# Minibinder against a Crp/Fnr family regulator from Methylobacterium

The surface covered by the binder is mostly helical. Leucine, valine and methionine side chains make much of it greasy, with a tryptophan and a histidine among them, while arginine, glutamate and aspartate add charge, mainly towards the edges. It belongs to a Crp/Fnr family transcriptional regulator from an unclassified Methylobacterium, and the sequence shown may be one domain of that protein. The binder is a 68-residue minibinder made of four helices. Every structure and outcome on this page was computed from models of the two proteins together, and none was measured.

Target sequence: MDQPQRSSISNRLLKMLSDEDFTRLAPHLHLVELPLQHMLIEASQPVEHLYFIESGISSITNEGSLGRVEIGIVGREGVSGAVPVLTGGDRIPNDQYMQLPGEGYRIDADVLSAAVEESRSLRRLLLRYVQVEFVQVRQTAYVNATYTIETRLARWLLMCHDRVDGDELRVK

Starting design: SEVEEITKKITKVQKEYKKENGRDLNLYDFINFKDPKMKKLRKLSKELLKKTGISGTNFKEIIQLLKQ

Folding the sequences together gives this model.
Amino acid sequence: MDQPQRSSISNRLLKMLSDEDFTRLAPHLHLVELPLQHMLIEASQPVEHLYFIESGISSITNEGSLGRVEIGIVGREGVSGAVPVLTGGDRIPNDQYMQLPGEGYRIDADVLSAAVEESRSLRRLLLRYVQVEFVQVRQTAYVNATYTIETRLARWLLMCHDRVDGDELRVK
Amino acid sequence: SEVEEITKKITKVQKEYKKENGRDLNLYDFINFKDPKMKKLRKLSKELLKKTGISGTNFKEIIQLLKQ
């Protein structure tokens, strides 16, 4: 199987890799379909694969006895499962699944973990991405606690719209 | 207030959509470029966020944070 070419990749983290980091990771990236509701992460189960989102939108949710709450979204700017790779853990207490179908580059967690240990530049990029998620989640918490449902919905819908390719929309 | 006025306009669009379609709007409806109601809703949503000062999560800002 041929490695993915960087020029054909839409995922922003993969495009921002150094040449060395891209060469290190490319043989281990496998393009897969991510259909609607496909689970990327199951809460409290080992994270065995990470997905660099190529298209579509995934939702991160927190489940409680009163229901499921969406706490963040990830599209082509990001990756599932970066935290345990960076911390040396193996799981996250939140589900993550596809809300708008697409594609993603799958990589084994062990492979990415080893690469992070060998490359400061890769580790720093992934840490900056975790900061992006942290900023989003903190803003969501603030908005949910202090603003009306209309503001919450407006913010969420615009974040989703920003992650859809160009001005063209696909209705499914 | 101005925030309250925009919020009322957003609610009106949502209620009219539900009345016409028999269901609440969803993500697929919202991202439909061809629907003039959704274009109006997106414009109102942008105005609302601007007036409230909520930021830090749009795609351009994310890309800037990643480029440090």

In the starting model, helix 2 of the binder placed Leu27 against the target's Gln99, Trp156 and Cys160, and Phe30 against the target's Leu157, Leu158 and His161. Phe33, in the loop after that helix, also reached His161. On helix 3, Leu49 lay against the target's Arg155 and Leu158, and Thr52 met Tyr147. Helix 4 brought Phe59 to a charged patch that includes the target's Arg12, Glu77 and Asp162, and set Leu66 among Leu13, Met16 and Val132. Each round below changed the best design so far and was compared with it.

**Round 1.** The mutation was T11I, on helix 1 of the binder, and the modelled interface stayed level. Thr11 had only grazed the target's Glu150, and Ile11 made a fuller contact with it. Elsewhere, the binder's Thr57 lost its contact with the target's Gln136. A greasy side chain has little to offer a charged glutamate, which may be why the closer contact brought no gain. The starting design remained the best design so far.

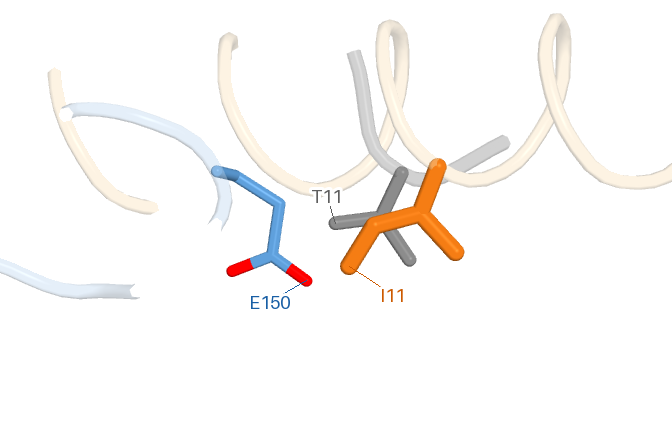
T11I on the binder, with the old side chain in gray, the new one in orange and the target's Glu150 in blue. Only one of the repeated predictions is pictured each time, with dashes for its possible hydrogen bonds; the text goes by what most predictions agree on, which may be fewer bonds.

**Round 2.** K67S, near the end of helix 4, left the modelled interface about where it was. Lys67 had rested against the target's Met16, and the shorter Ser67 hardly reached it. The contact between the binder's Thr57 and the target's Gln136 was also lost. Since the loss of most of the lysine's reach made no clear difference, that contact was probably worth little. The mutation was not carried forward.

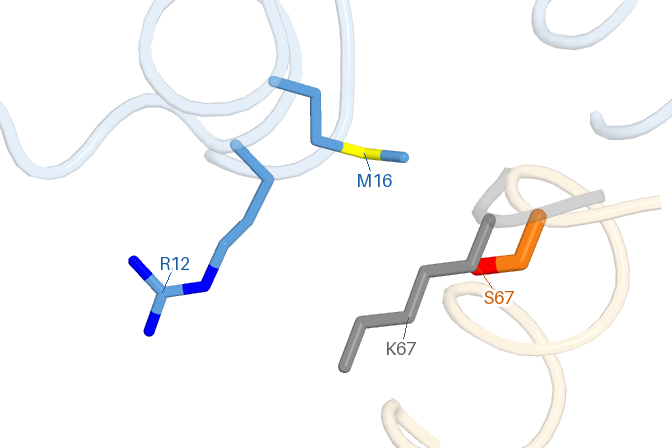
K67S on the binder, with the target's Arg12 and Met16.

**Round 3.** With R42Y, on helix 3, the modelled interface improved greatly. Arg42 had touched only the target's His161, whereas Tyr42 touched both Leu158 and His161. The binder's Leu41 gained Leu157, and the backbone of Gln68 gained a hydrogen bond to the target's Arg128. Phe30 lost Leu158 and Phe33 lost Gly166. An aromatic ring probably suits a leucine beside a histidine better than a charged arginine does. R42Y was kept, giving a new best design so far.

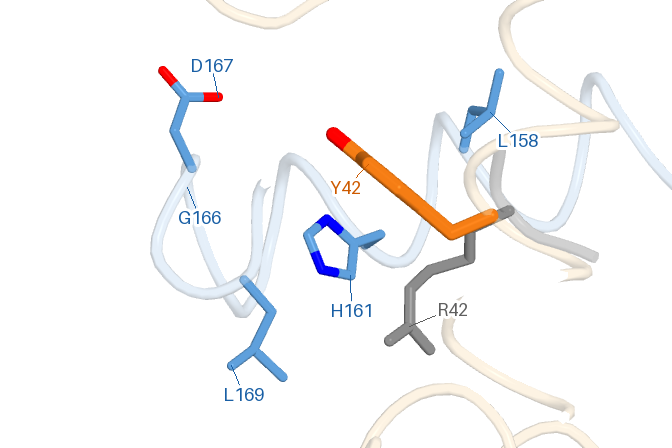
R42Y on the binder, with the target's Leu158, His161, Gly166, Asp167 and Leu169.

**Round 4.** F33K, in the loop after helix 2, was tried next, and the modelled interface deteriorated. Phe33 had lain against the target's His161 and Leu169. Lys33 formed a hydrogen bond to His161 but lost Leu169, and the backbone hydrogen bond from the binder's Phe59 to the target's Asp162 disappeared as well. The likely cost was the phenylalanine's broad nonpolar ring, which a charged lysine does not replace. The best design so far kept Phe33.

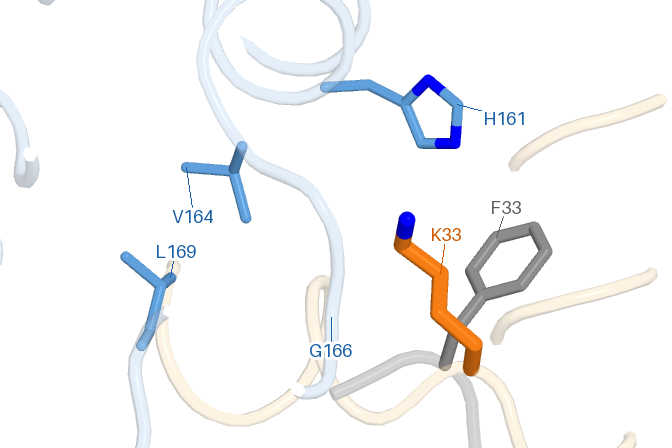
F33K on the binder, with the target's His161, Val164, Gly166 and Leu169.

**Round 5.** F30A, on helix 2, produced no real change in the modelled interface. Phe30 had touched the target's Leu157 and His161, and the much smaller Ala30 met Trp156 instead. The binder's Leu27 gained Leu100, while Phe59 lost Arg12. The large ring was apparently not essential here, perhaps because neighbouring side chains cover the same greasy area. Phe30 stayed in the best design so far.

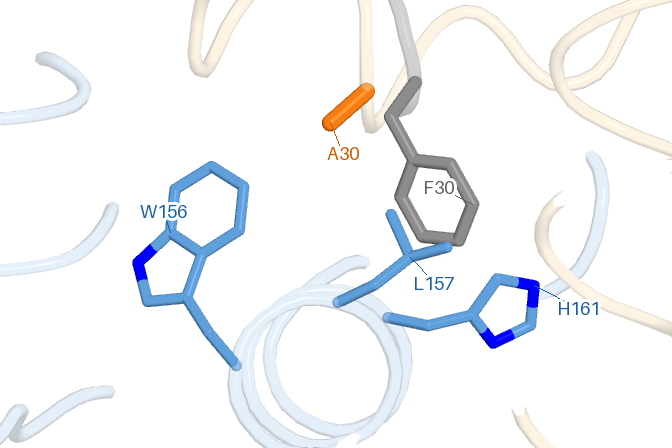
F30A on the binder, with the target's Trp156, Leu157 and His161.

**Round 6.** L49H, on helix 3, was followed by a severe deterioration of the modelled interface. Leu49 had touched the target's Arg155 and Leu158, and His49 kept only Leu158. Histidine is more polar than leucine, so it is probably a poorer partner for that greasy surface. Leu49 was retained.

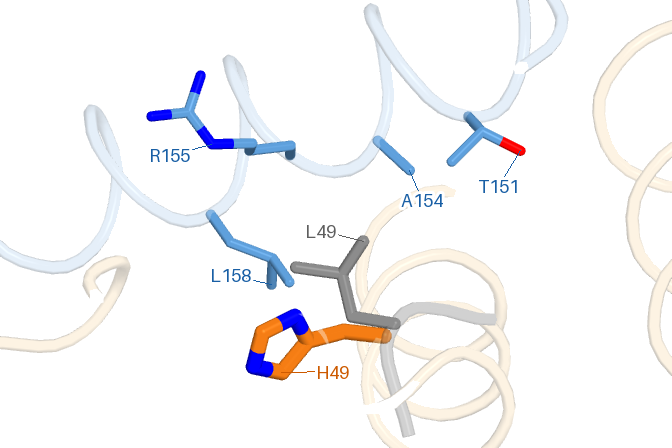
L49H on the binder, with the target's Thr151, Ala154, Arg155 and Leu158.

**Round 7.** I10H, on helix 1, neither helped nor harmed the modelled interface to any clear degree. Ile10 had touched the target's Glu150, and His10 touched Leu153 instead. One modest contact was traded for another, which may be why the two versions came out level. The best design so far was unchanged.

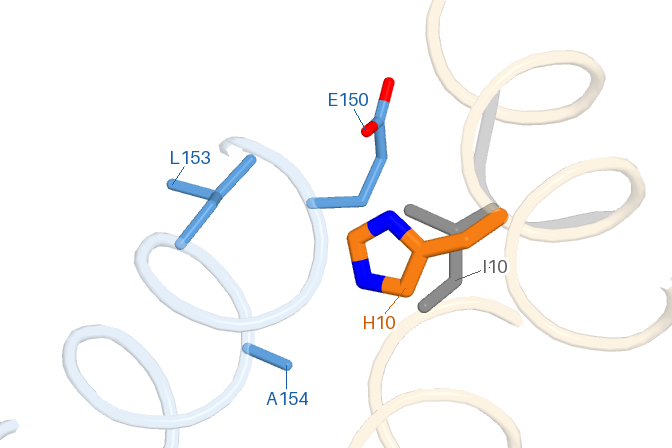
I10H on the binder, with the target's Glu150, Leu153 and Ala154.

**Round 8.** The mutation L27Y, on helix 2, made the modelled interface much worse. Leu27 had touched the target's Gln99, Trp156 and Cys160, and Tyr27 touched the same three, so the contacts alone do not explain the drop. Tyrosine is larger and carries a polar hydroxyl, and the site may not accommodate it comfortably. Leu27 stayed.

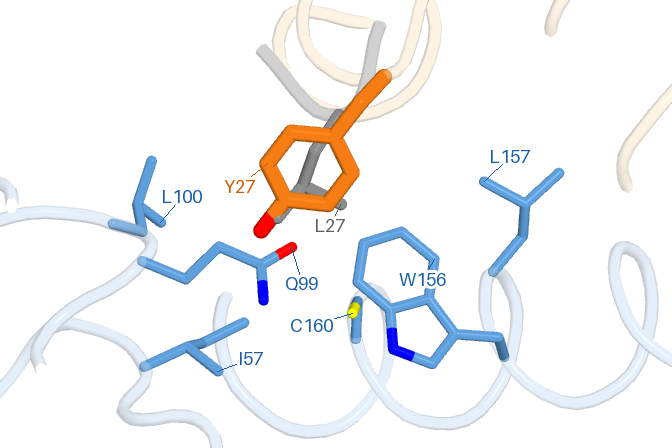
L27Y on the binder, with the target's Ile57, Gln99, Leu100, Trp156, Leu157 and Cys160.

**Round 9.** T52Y, at the end of helix 3, caused a large deterioration in the modelled interface. Thr52 had touched the target's Tyr147 and bonded to it through its backbone. Tyr52 still touched Tyr147 and added Thr151, but the backbone hydrogen bond was gone. On helix 1, Thr7, Ile10 and Thr11 all lost their contacts with the target's Glu150. The bulk of the new ring may have disturbed how the binder settles here. Thr52 was kept.

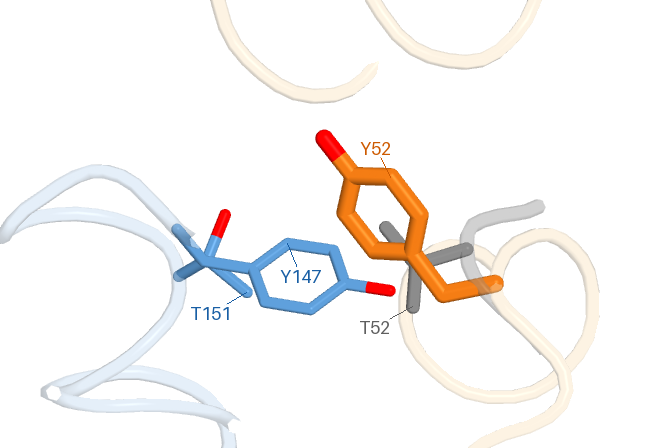
T52Y on the binder, with the target's Tyr147 and Thr151.

**Round 10.** Position 30 came up again with F30L, and this time the modelled interface deteriorated. Leu30 gave up the target's Leu157 and His161 for Leu153 and Trp156. Phe33 gained Val164, but Leu27 lost Cys160, Leu41 lost Leu157 and Phe59 lost Arg12. Size alone cannot account for this, because the still smaller alanine had held level at the same position. The best design so far still carried Phe30.

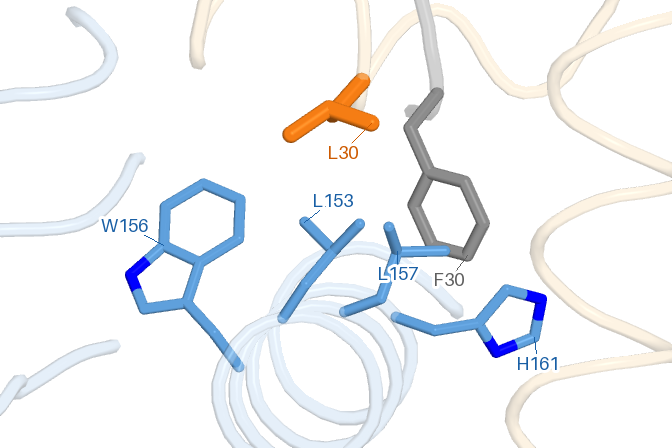
F30L on the binder, with the target's Leu153, Trp156, Leu157 and His161.

**Round 11.** K43M, on helix 3, left the modelled interface much as before. Lys43 had touched the target's Val171, and Met43 had no lasting contact with the target. The lysine's contact was probably a minor one. The mutation was not adopted.

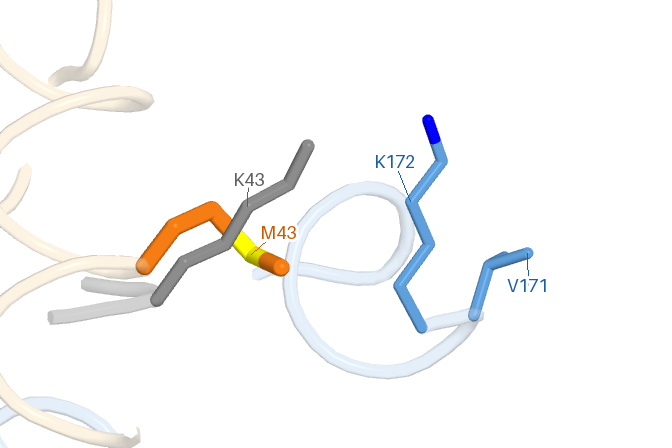
K43M on the binder, with the target's Val171 and Lys172.

**Round 12.** G56A, in the loop before helix 4, improved the modelled interface. Gly56 had made no lasting contact, whereas Ala56 touched the target's Leu158 and formed a backbone hydrogen bond to Arg155. Ser55, through its backbone, and Thr57 also gained hydrogen bonds to Arg155, and Phe33 gained Val164. The added methyl group may help by giving Leu158 a small nonpolar partner. G56A joined R42Y in the best design so far.

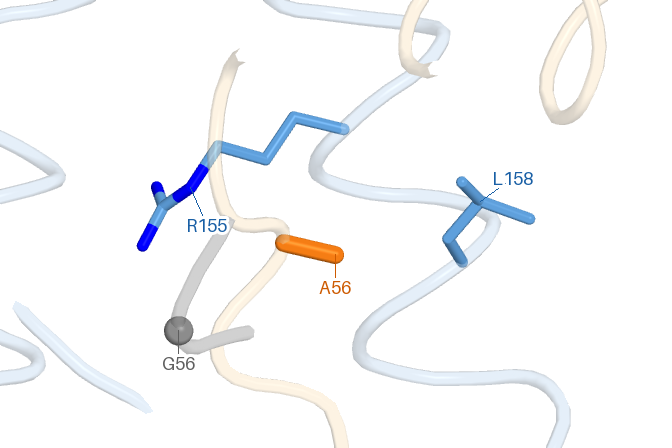
G56A on the binder, with the old binder laid onto the new pose and the target's Arg155 and Leu158 shown.

**Round 13.** F33Y returned to the loop after helix 2, and the modelled interface held level. Phe33 had touched the target's His161 and Val164. Tyr33 kept His161, added a hydrogen bond to it and reached Arg170, but lost Val164. Ala56 also lost Leu158. Tyrosine keeps the aromatic ring that lysine lacked, which may be why it was tolerated. Phe33 remained.

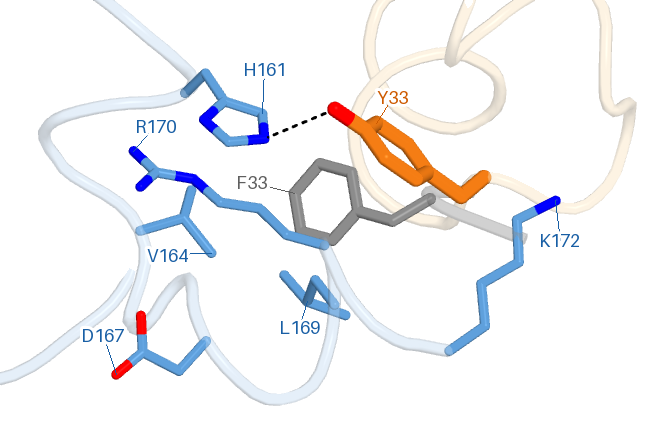
F33Y on the binder, with the target's His161, Val164, Asp167, Leu169, Arg170 and Lys172.

**Round 14.** Three mutations were made together, F30A on helix 2 with I54V and S55I in the loop before helix 4, and the modelled interface improved. Ala30 exchanged the target's Leu157 and His161 for Trp156. Val54 kept Tyr147 but lost Val143, and Ile55 kept its backbone hydrogen bond to Gln139 but lost the one to Arg155. Ser45 lost Leu158 and Leu66 lost Arg128. These contacts mostly shrank, so they do not explain the gain. F30A had been neutral alone in an earlier background, but no round separated the three here. All were carried forward.

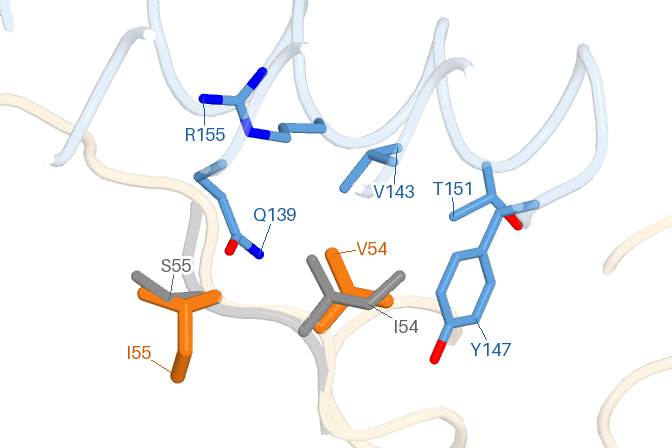
I54V and S55I on the binder, with the target's Gln139, Val143, Tyr147, Thr151 and Arg155.

**Round 15.** T7E, Y42I and I62T were combined, on helices 1, 3 and 4, and the modelled interface came out about even. Glu7 gained a hydrogen bond to the target's Thr148 but sat close to Glu150, which has the same charge. Ile42 kept Leu158 and His161 and added Leu157. Thr62 kept Glu77 and Val132 and gained a hydrogen bond to Arg163. Ala56 lost Leu158, and Asn58 lost its hydrogen bond to Asp162. Gains and losses may have cancelled out, though the combination cannot show which mattered. None of the three was kept.

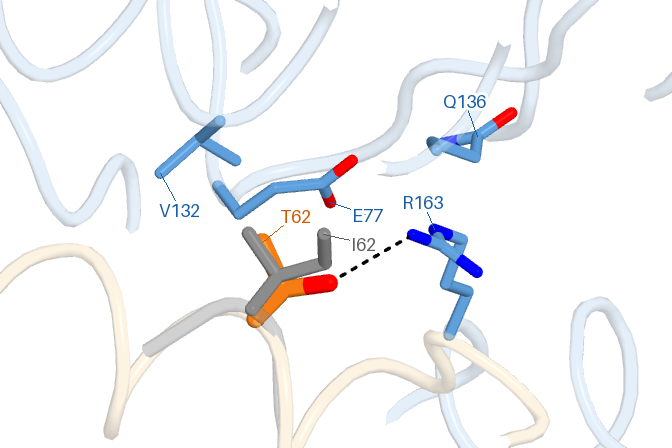
I62T on the binder, with the target's Glu77, Val132, Gln136 and Arg163.

**Round 16.** Y42I was then tested by itself, and the modelled interface deteriorated greatly. Ile42 again touched the target's Leu157, Leu158 and His161, one residue more than Tyr42 had. On helix 1, Ile10 and Thr11 lost Glu150, and Ala30 lost Trp156. The loss of the aromatic ring is the likeliest cause, since more contacts did not make up for it. It also suggests that T7E and I62T together had offset this cost in the previous round. Tyr42 stayed.

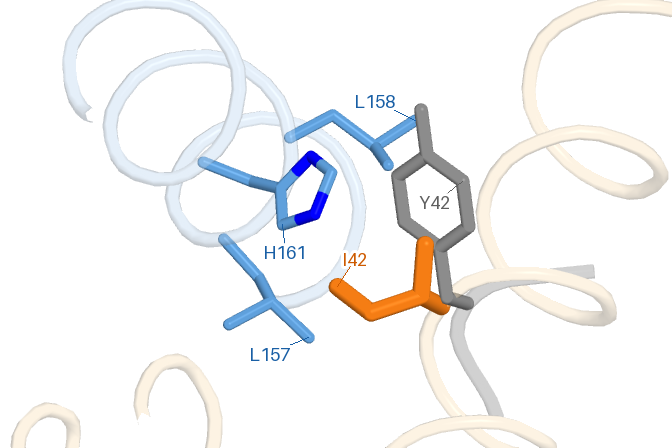
Y42I on the binder, with the target's Leu157, Leu158 and His161.

The overall best design came from round 14. It carries F30A, R42Y, I54V, S55I and G56A, and its modelled interface is greatly improved over the start.

Best design: SEVEEITKKITKVQKEYKKENGRDLNLYDAINFKDPKMKKLYKLSKELLKKTGVIATNFKEIIQLLKQ

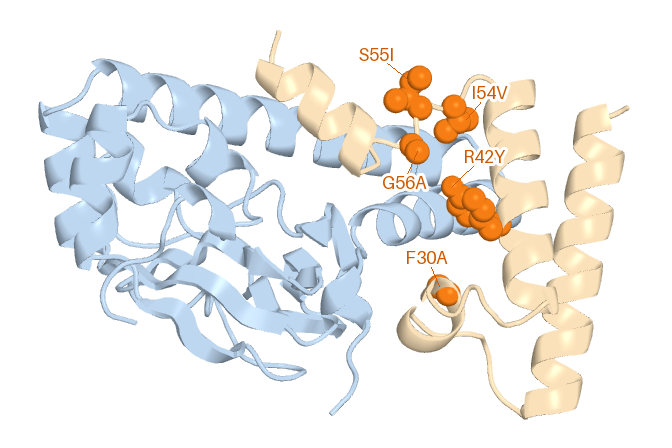
The whole complex, with the target in pale blue, the binder in pale orange and the side chains that differ from the start as orange spheres.

**What this target wants from a binder**

The predictions favor a greasy centre with well-chosen aromatics. Position 42, facing the target's Leu158 and His161, is the clearest case, with tyrosine preferred to both arginine and isoleucine. Position 33, beside His161, accepts phenylalanine or tyrosine but not lysine. Leucine is favored at 27, near Trp156, and at 49, near Leu158, where tyrosine and histidine respectively were costly. Position 52, by Tyr147, favors the small threonine over tyrosine.

In the loop before helix 4, alanine is preferred to glycine at 56. Valine at 54 and isoleucine at 55 look favorable, but only as part of a set with alanine at 30. At position 30 itself, alanine is tolerated and leucine is not, for reasons the contacts leave open. Single changes at 10, 11, 43 and 67 mattered little, so these positions offer freedom for other needs. Phe59 and Leu66 touch many target residues but were never varied, so their importance is untested.

The main things to avoid are polar or charged replacements at the greasy centre, added bulk at 27 and 52, and judging a mutation by how many residues it touches.